# A nanobody against a bacterial DUF1902 protein

A methionine sits among charged and polar neighbors on a helix of the target, a bacterial DUF1902 domain-containing protein. The binder is a nanobody with three variable loops, CDR1 to CDR3. Every structure and binding effect here is computed, not measured.

Target sequence: MSAMQKPLLIRVEWDEEAAVWSADSDDIPGLATEASTVDDLTDKLKQMIPELLVLNGIHLAGDIAYEILIRRFDSISAHAA

Starting nanobody: QVQLVESGGGLVQAGASLRLSCAASGSISSLIILAVGWYRQAPGKQRELVAAIDIADRSTNYADSVKGRFTISRDRAKNMVYLQMNSLKPEDTAVYYCNFELFGSAREYNSWGQGTQVTVSS

A model of the two together, with the target as the first chain:
Amino acid sequence: MSAMQKPLLIRVEWDEEAAVWSADSDDIPGLATEASTVDDLTDKLKQMIPELLVLNGIHLAGDIAYEILIRRFDSISAHAA
Amino acid sequence: QVQLVESGGGLVQAGASLRLSCAASGSISSLIILAVGWYRQAPGKQRELVAAIDIADRSTNYADSVKGRFTISRDRAKNMVYLQMNSLKPEDTAVYYCNFELFGSAREYNSWGQGTQVTVSS
């Protein structure tokens, strides 16, 4: 276990009522954003993460590793037709 | 370039209700919005905040003069912002504007729209 950091965890969930993907993180205080697609959301995260880390006084050596965990709850009918 | 368009204003009697809407006339899906708000400017006065939503914690903030009468809301997928105004008073007469607090360099593109006039007669 050298100086390697584990990836920052980003939680992404589908908000059914609002019809958007939302993102937050316990590792990056203040990270909150949303988008209609995961691709748009990811583009926003790439812009926000470096600036928010600096604003929170978090200084990482080298590249910033992060992991996106996507969750969408849904159900499907067991209808036999 | 994004232009905000306010609508829903009008001339009404004291005690009436109005619902204001705010739409973007350009591409907004790439903008990172930190907060949304309604502002107003009466003749001879500075523009003041009326209501705001913080995107991160979804908290709302209202000017004391409108608490309990006005409700800010939004359609998050369409990036529409609304202001429900109930129990209107002559003191609410103003041009109403919406605006976004934007993240990063997009702050340089943030500009005020034409607004929508609300006039409340006694």

Numbering is sequential along each chain, not an antibody scheme. Residues belong to the binder unless assigned to the target.

Initially, CDR1 and CDR3 meet the helix around target Met48. In the framework, Arg74 forms a salt bridge with target Glu34, and Arg76 with target Asp15 and Glu34. Each candidate is compared with the parent sequence, the best design so far, and its mutations carry forward only where stated.

## CDR1 and the target helix

Problem 1. Ser30 grazes target Lys44 and Gln47, Leu31 has a backbone hydrogen bond to that lysine, and Ser105 lacks steady contact. What happens with histidine in place of Ser30, proline in place of Leu31 and methionine in place of Ser105?

Solution. Computed binding goes down sharply, and no reliable pose emerges to show which mutation is responsible.

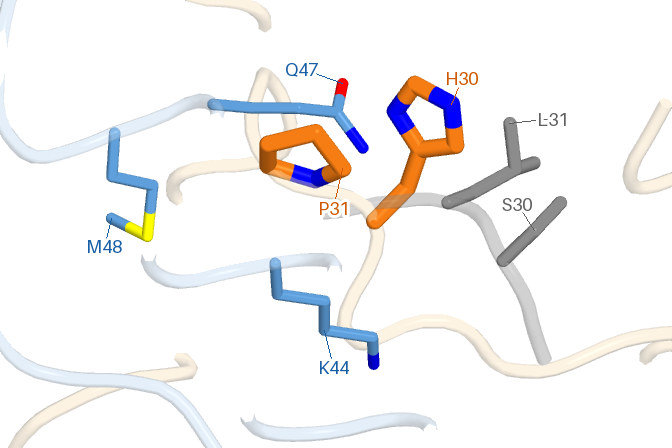
Pro31 and His30 (orange) are overlaid on the parent pose, with old side chains in gray and target Lys44, Gln47 and Met48 in blue. The close-ups each come from a single predicted structure, whose polar contacts are dashed; the text counts only contacts that most of the models share.

Problem 2. Ile32 rests against target Lys44, Gln47 and Met48, while Arg107 has no lasting partner. What follows from valine in place of Ile32, lysine in place of Arg107 and proline in place of Leu31?

Solution. Computed binding falls steeply. The candidate cannot be placed confidently, leaving the cause open.

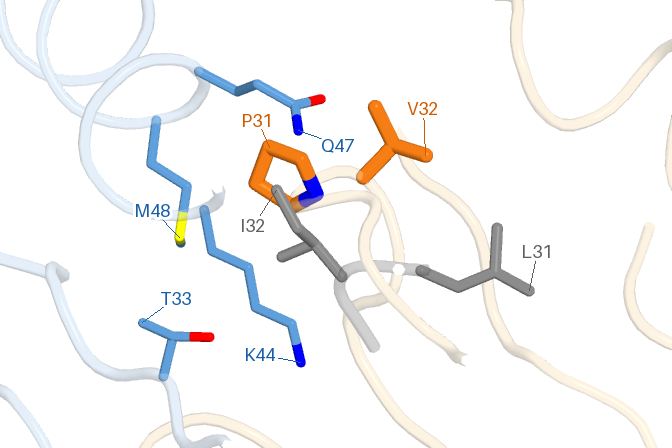
Val32 and Pro31 are overlaid near target Lys44, Gln47 and Met48.

Problem 3. At two of the same positions, how do leucine in place of Ile32 and tyrosine in place of Arg107 fare?

Solution. Computed binding goes far down, with no dependable pose. Leucine's different branching may fit the helix poorly, but tyrosine could also be responsible.

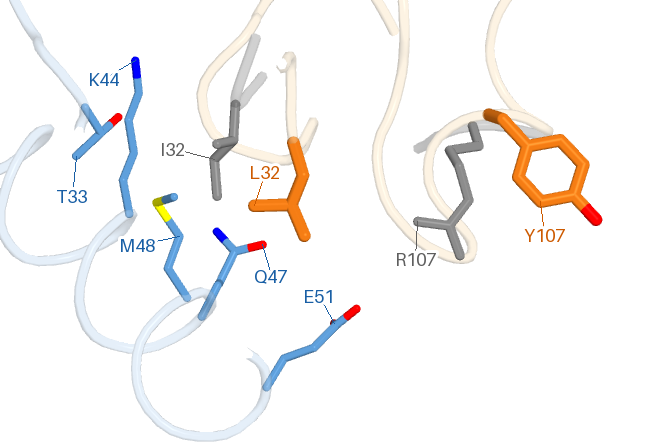
Leu32 and Tyr107 are overlaid with target Lys44, Met48 and Glu51.

Problem 4. Ser29 has a backbone hydrogen bond to target Lys44, and Ala106 makes no steady contact. What about isoleucine in place of Ser29, histidine in place of Ser30 and glycine in place of Ala106?

Solution. Computed binding holds about level. In a shifted pose, His30 meets target Gln47, Ala56 meets target Gly30, and Gly106 gains a backbone hydrogen bond to target Glu51. Both backbone bonds to target Lys44 disappear, perhaps offsetting those gains.

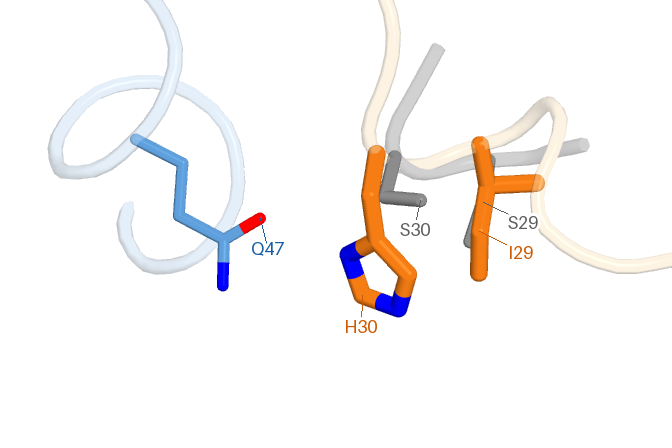
His30 and Ile29 appear near target Gln47, with the parent overlaid on the new pose.

Problem 5. Ser29 and Ile32 both contact target Lys44. What comes of arginine in place of Ser29, valine in place of Ile32 and methionine in place of Arg107?

Solution. Computed binding goes down, and the pose is uncertain. Repulsion between the new arginine and that lysine is one possibility.

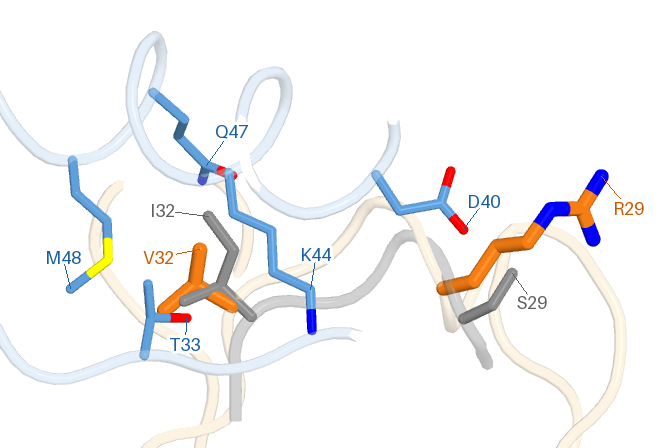
Val32 and Arg29 appear with target Asp40, Lys44 and Met48.

## Where CDR3 meets the helix

Problem 6. Phe103 lies against target Met48 and Glu51, and Gly104 brushes that glutamate. How does a candidate fare with leucine in place of Phe103, serine in place of Gly104 and tryptophan in place of Leu31?

Solution. Computed binding drops. No trustworthy pose results, though leucine may cover the helix less well than a flat ring.

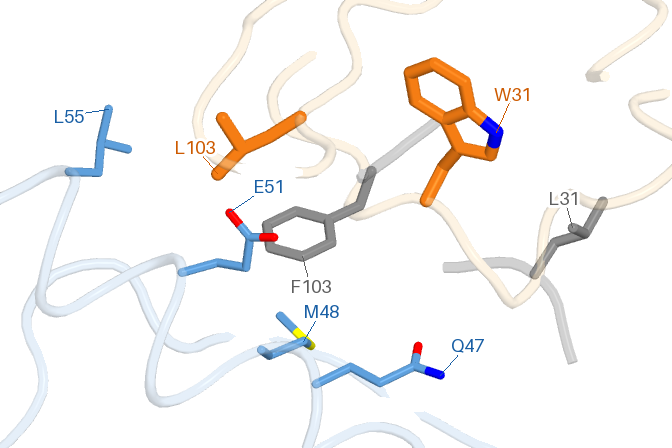
Leu103 and Trp31 appear with target Gln47, Met48 and Glu51.

Problem 7. Both Ser29 and Phe103 touch the helix. What happens with asparagine in place of Ser29 and histidine in place of Phe103?

Solution. Computed binding goes down heavily, without a clear pose. Histidine keeps a ring but may be too polar here, although its effect is not isolated.

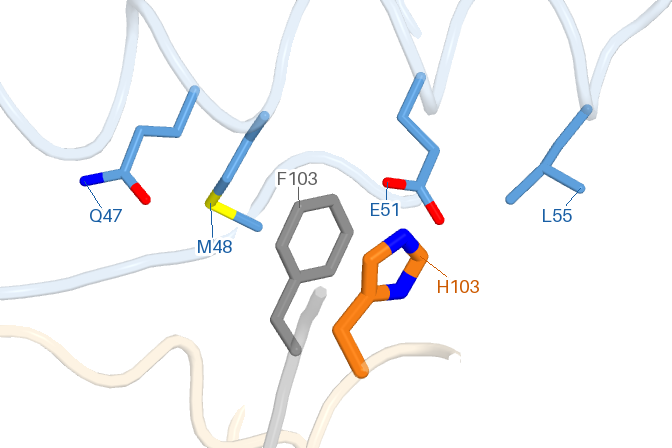
His103 is overlaid near target Met48, Glu51 and Leu55.

## The middle of CDR1

Problem 8. Ser30 and Leu31 adjoin target Lys44, while Glu101 has no steady target partner. What about histidine in place of Ser30, proline in place of Leu31 and lysine in place of Glu101?

Solution. Computed binding goes up, and this becomes the parent sequence. The pose shifts: His30 leans on target Lys44, the backbone bonds to that lysine vanish, Ile32 moves toward target Glu51 and Leu52, and Ala56 reaches target Gly30.

Neither Pro31 nor Lys101 makes steady contact. Candidate 1 shares both CDR1 mutations, so the difference lies in gaining Lys101 or keeping Ser105. The charge reversal may suit this acidic target.

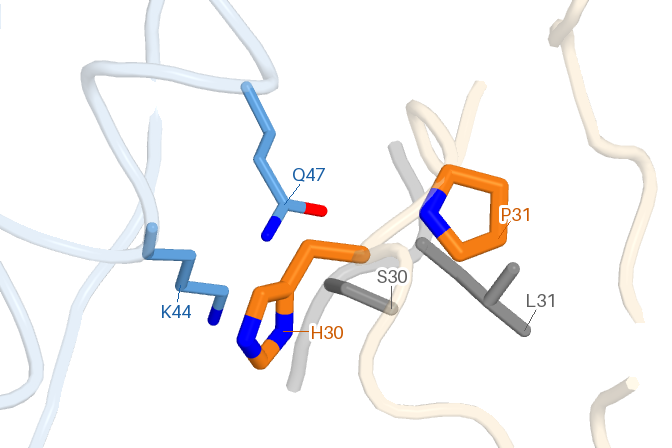
His30 and Pro31 appear near target Lys44 and Gln47, with the parent overlaid on the new pose.

Problem 9. His30 touches target Lys44, Ile32 covers target Met48, Glu51 and Leu52, and Asn110 lacks steady contact. What follows from serine in place of His30, glycine in place of Ile32 and aspartate in place of Asn110?

Solution. Computed binding plunges, and no convincing pose remains. Glycine probably leaves the hydrophobic patch uncovered.

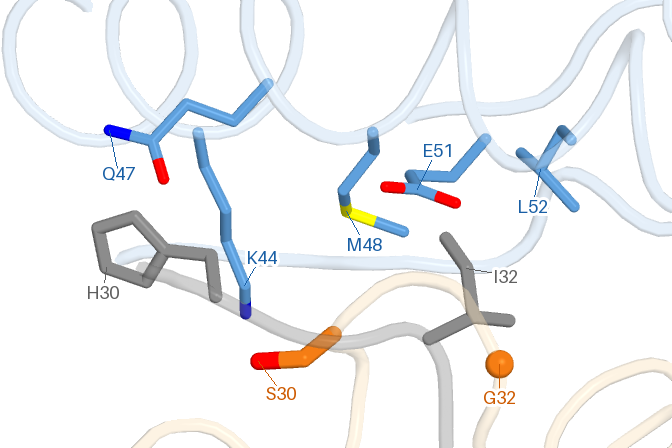
Gly32 and Ser30 are overlaid near target Lys44, Met48 and Leu52.

Problem 10. Ile32 covers that same patch, and Ala106 skims target Glu51 and Val54. How do valine in place of Ile32 and glycine in place of Ala106 fare?

Solution. Computed binding rises, and both mutations carry forward. Val32 keeps target Met48 and Leu52 covered, Gly106 forms a backbone hydrogen bond to target Glu51, and Arg76 settles against target Val20. Glycine's flexibility may permit the new bond. Valine also occurs in candidates 2 and 5, so context seems to matter.

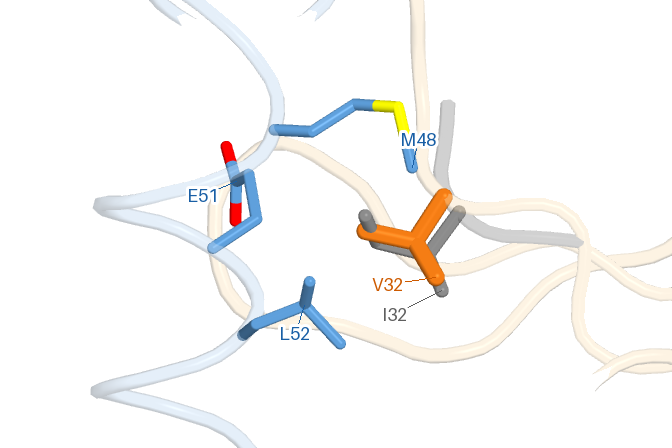
Val32 appears with target Met48, Glu51 and Leu52.

## The loop residues flanking the patch

Problem 11. Ile28 and Ser29 lightly touch target Gln47, as Gly104 does target Glu51. What comes of valine in place of Ile28, asparagine in place of Ser29 and proline in place of Gly104?

Solution. Computed binding goes far down, with the pose unresolved. Proline may restrict a turn that CDR3 needs.

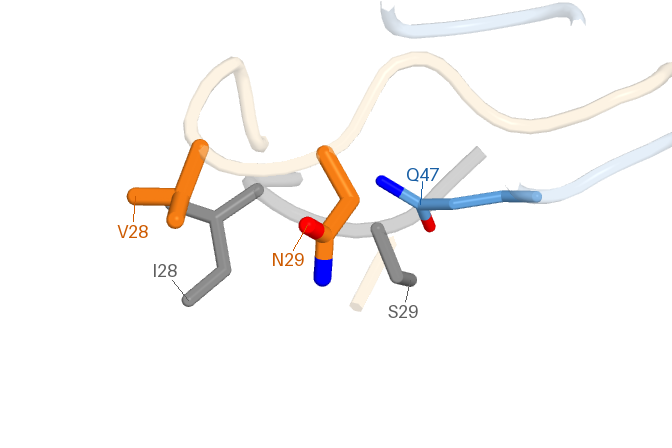
Asn29 and Val28 are overlaid near target Gln47.

Problem 12. Ile55 grazes target Ala32. What happens with alanine in place of Ile55 and valine in place of Ile28?

Solution. Computed binding falls sharply. Ala55 keeps the light contact, Val28 has no steady one, and Arg76 loses its packing against target Val20 and hydrogen bond to target Ser22. Trimming these side chains may disturb the framework's seating indirectly.

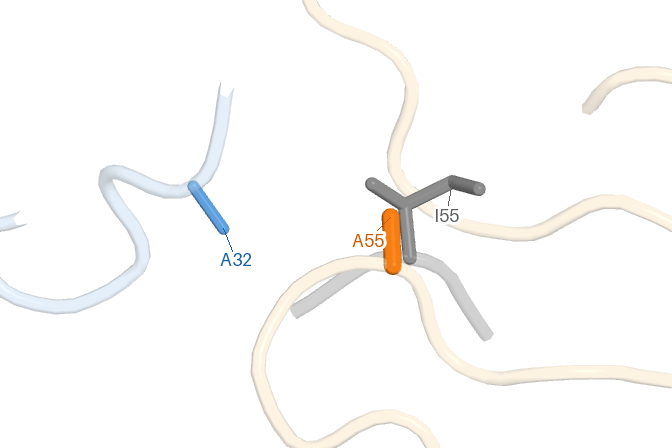
Ala55 appears beside target Ala32.

Problem 13. His30 now lies against target Lys44 and Gln47, with a backbone hydrogen bond to the latter, and Val32 covers target Met48 and Leu52. What about serine in place of His30, glycine in place of Val32 and arginine in place of Gly104?

Solution. The drop in computed binding is large, with no reliable pose. As in candidate 9, lost CDR1 packing is a plausible cause.

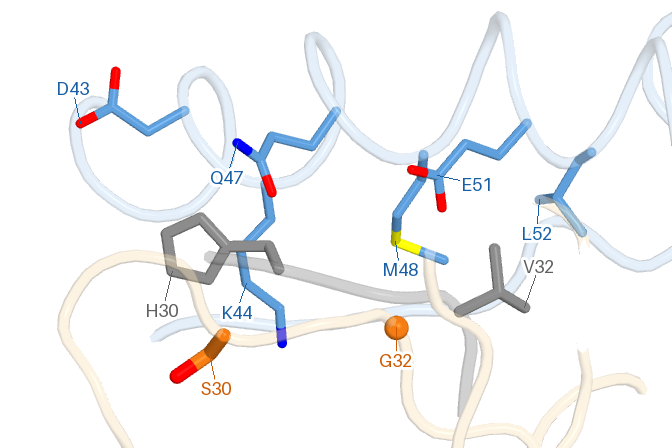
Ser30 and Gly32 appear with target Lys44, Gln47, Met48 and Leu52.

Problem 14. Ser105 has a backbone hydrogen bond to target Glu51. What follows from isoleucine in place of Ser105, asparagine in place of Gly104 and arginine in place of Ser29?

Solution. Computed binding goes down steeply. The placement is uncertain, but the adjacent CDR3 mutations may distort the backbone facing that glutamate.

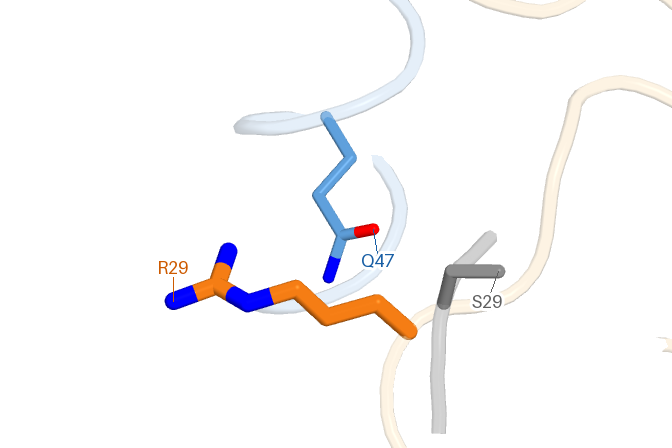
Arg29 is overlaid near target Gln47.

Problem 15. Phe103 now spans target Glu51, Val54 and Leu55. How do methionine in place of Phe103, glutamate in place of Gly104 and glutamine in place of His30 fare?

Solution. Computed binding ends up far lower, without a dependable pose. Ring loss and repulsion from target Glu51 could both contribute.

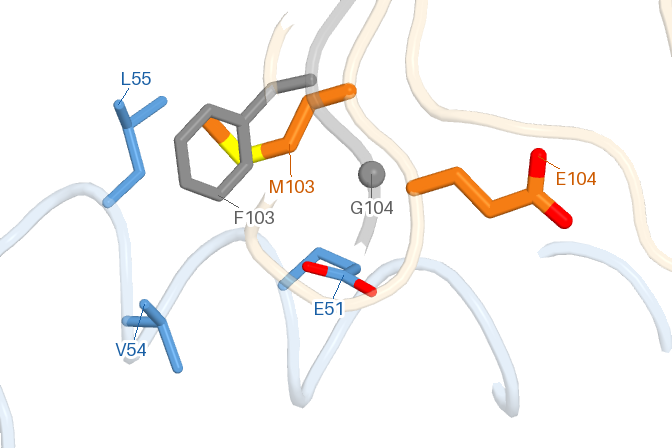
Met103 and Glu104 are overlaid near target Glu51, Val54 and Leu55.

Problem 16. Ser29 brushes target Gln47, Ser105 bonds to target Glu51, and Glu108 lacks lasting contact. What comes of isoleucine in place of Ser29, methionine in place of Ser105 and proline in place of Glu108?

Solution. Computed binding goes up, making this the parent sequence. Contacts at the mutated positions stay alike, while Ile28 gains a backbone hydrogen bond to target Gln47 and Arg76 leaves target Val20. The new bond, a stiffer CDR3 or less negative charge might explain the gain.

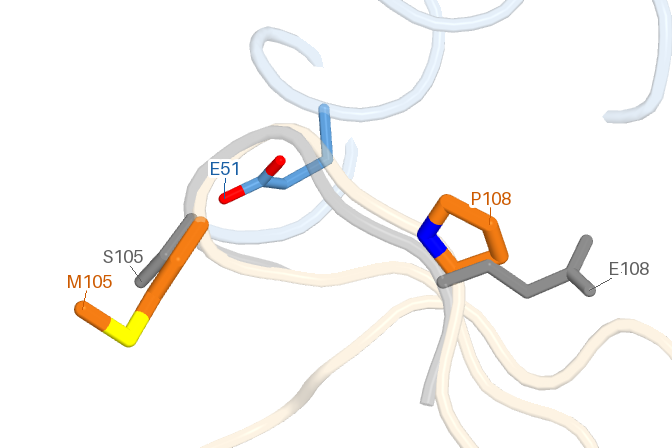
Met105 and Pro108 appear with target Glu51.

## CDR2 and the target loop

Problem 17. Ala56 rests on target Gly30, while Phe103 and Gly104 adjoin target Glu51. What happens with glycine in place of Ala56, tyrosine in place of Phe103 and serine in place of Gly104?

Solution. Computed binding goes down greatly, leaving no clear pose. Alanine's lost methyl, tyrosine's added hydroxyl or a less flexible CDR3 may be responsible.

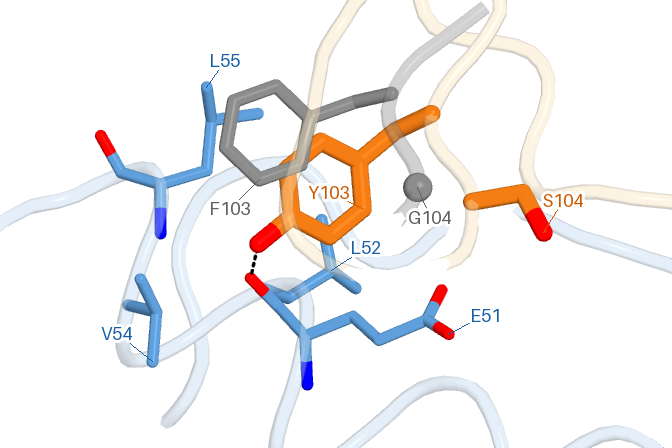
Tyr103 and Ser104 appear with target Glu51, Val54 and Leu55.

Problem 18. Leu34 skims target Leu55, and His30 and Ala56 keep their contacts. What about lysine in place of His30, phenylalanine in place of Leu34 and aspartate in place of Ala56?

Solution. Computed binding falls a long way, and the pose is unsettled. Lysine may repel target Lys44, and aspartate may be costly to bury against target Gly30.

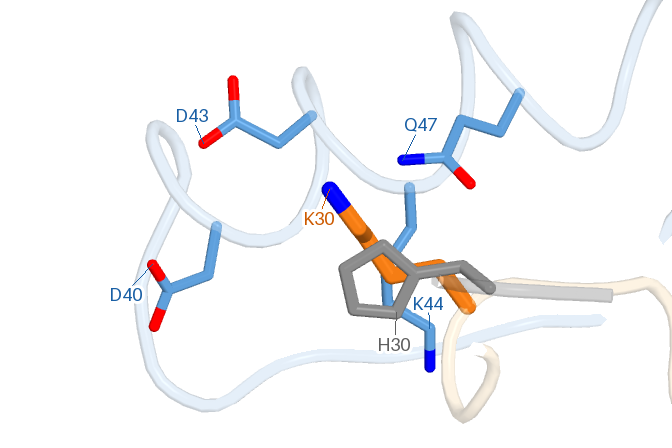
Lys30 is overlaid near target Asp43, Lys44 and Gln47.

## The whole interface

Candidate 16 is the best overall. Its computed binding is far above the start's, and its interface is predicted with moderate confidence. It carries Ile29, His30, Pro31, Val32, Lys101, Met105, Gly106 and Pro108.

Final sequence: QVQLVESGGGLVQAGASLRLSCAASGSIIHPVILAVGWYRQAPGKQRELVAAIDIADRSTNYADSVKGRFTISRDRAKNMVYLQMNSLKPEDTAVYYCNFKLFGMGRPYNSWGQGTQVTVSS

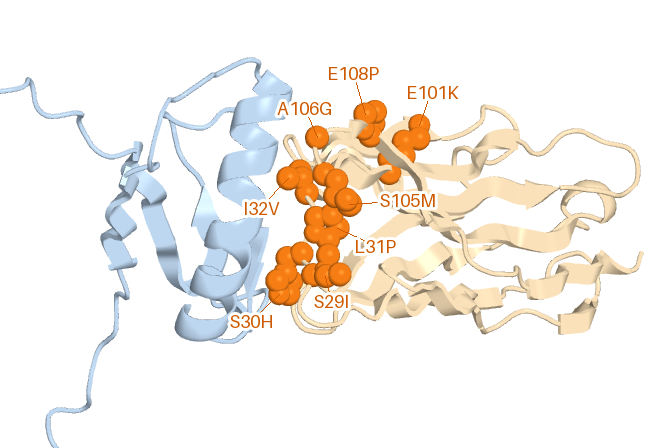
The final complex shows the target in pale blue, the binder in pale orange and side chains changed from the start as orange spheres.

The predictions favor a branched hydrophobic side chain, valine or isoleucine, at binder position 32 against target Met48 and Leu52, with Phe103 across target Glu51, Val54 and Leu55. They favor His30 beside target Lys44 and Gln47, small Ala56 against target Gly30, and Arg74 and Arg76 facing the target's acidic strand residues. Backbone hydrogen bonds link positions 28 and 30 to target Gln47, and 105 and 106 to target Glu51.

They disfavor glycine at 32, shortening Ile28 and Ile55 together, and replacing Phe103 or Gly104. No mutation is tested alone, so these preferences are inferences, and context matters: all three mutations of candidate 1 end up in the final design.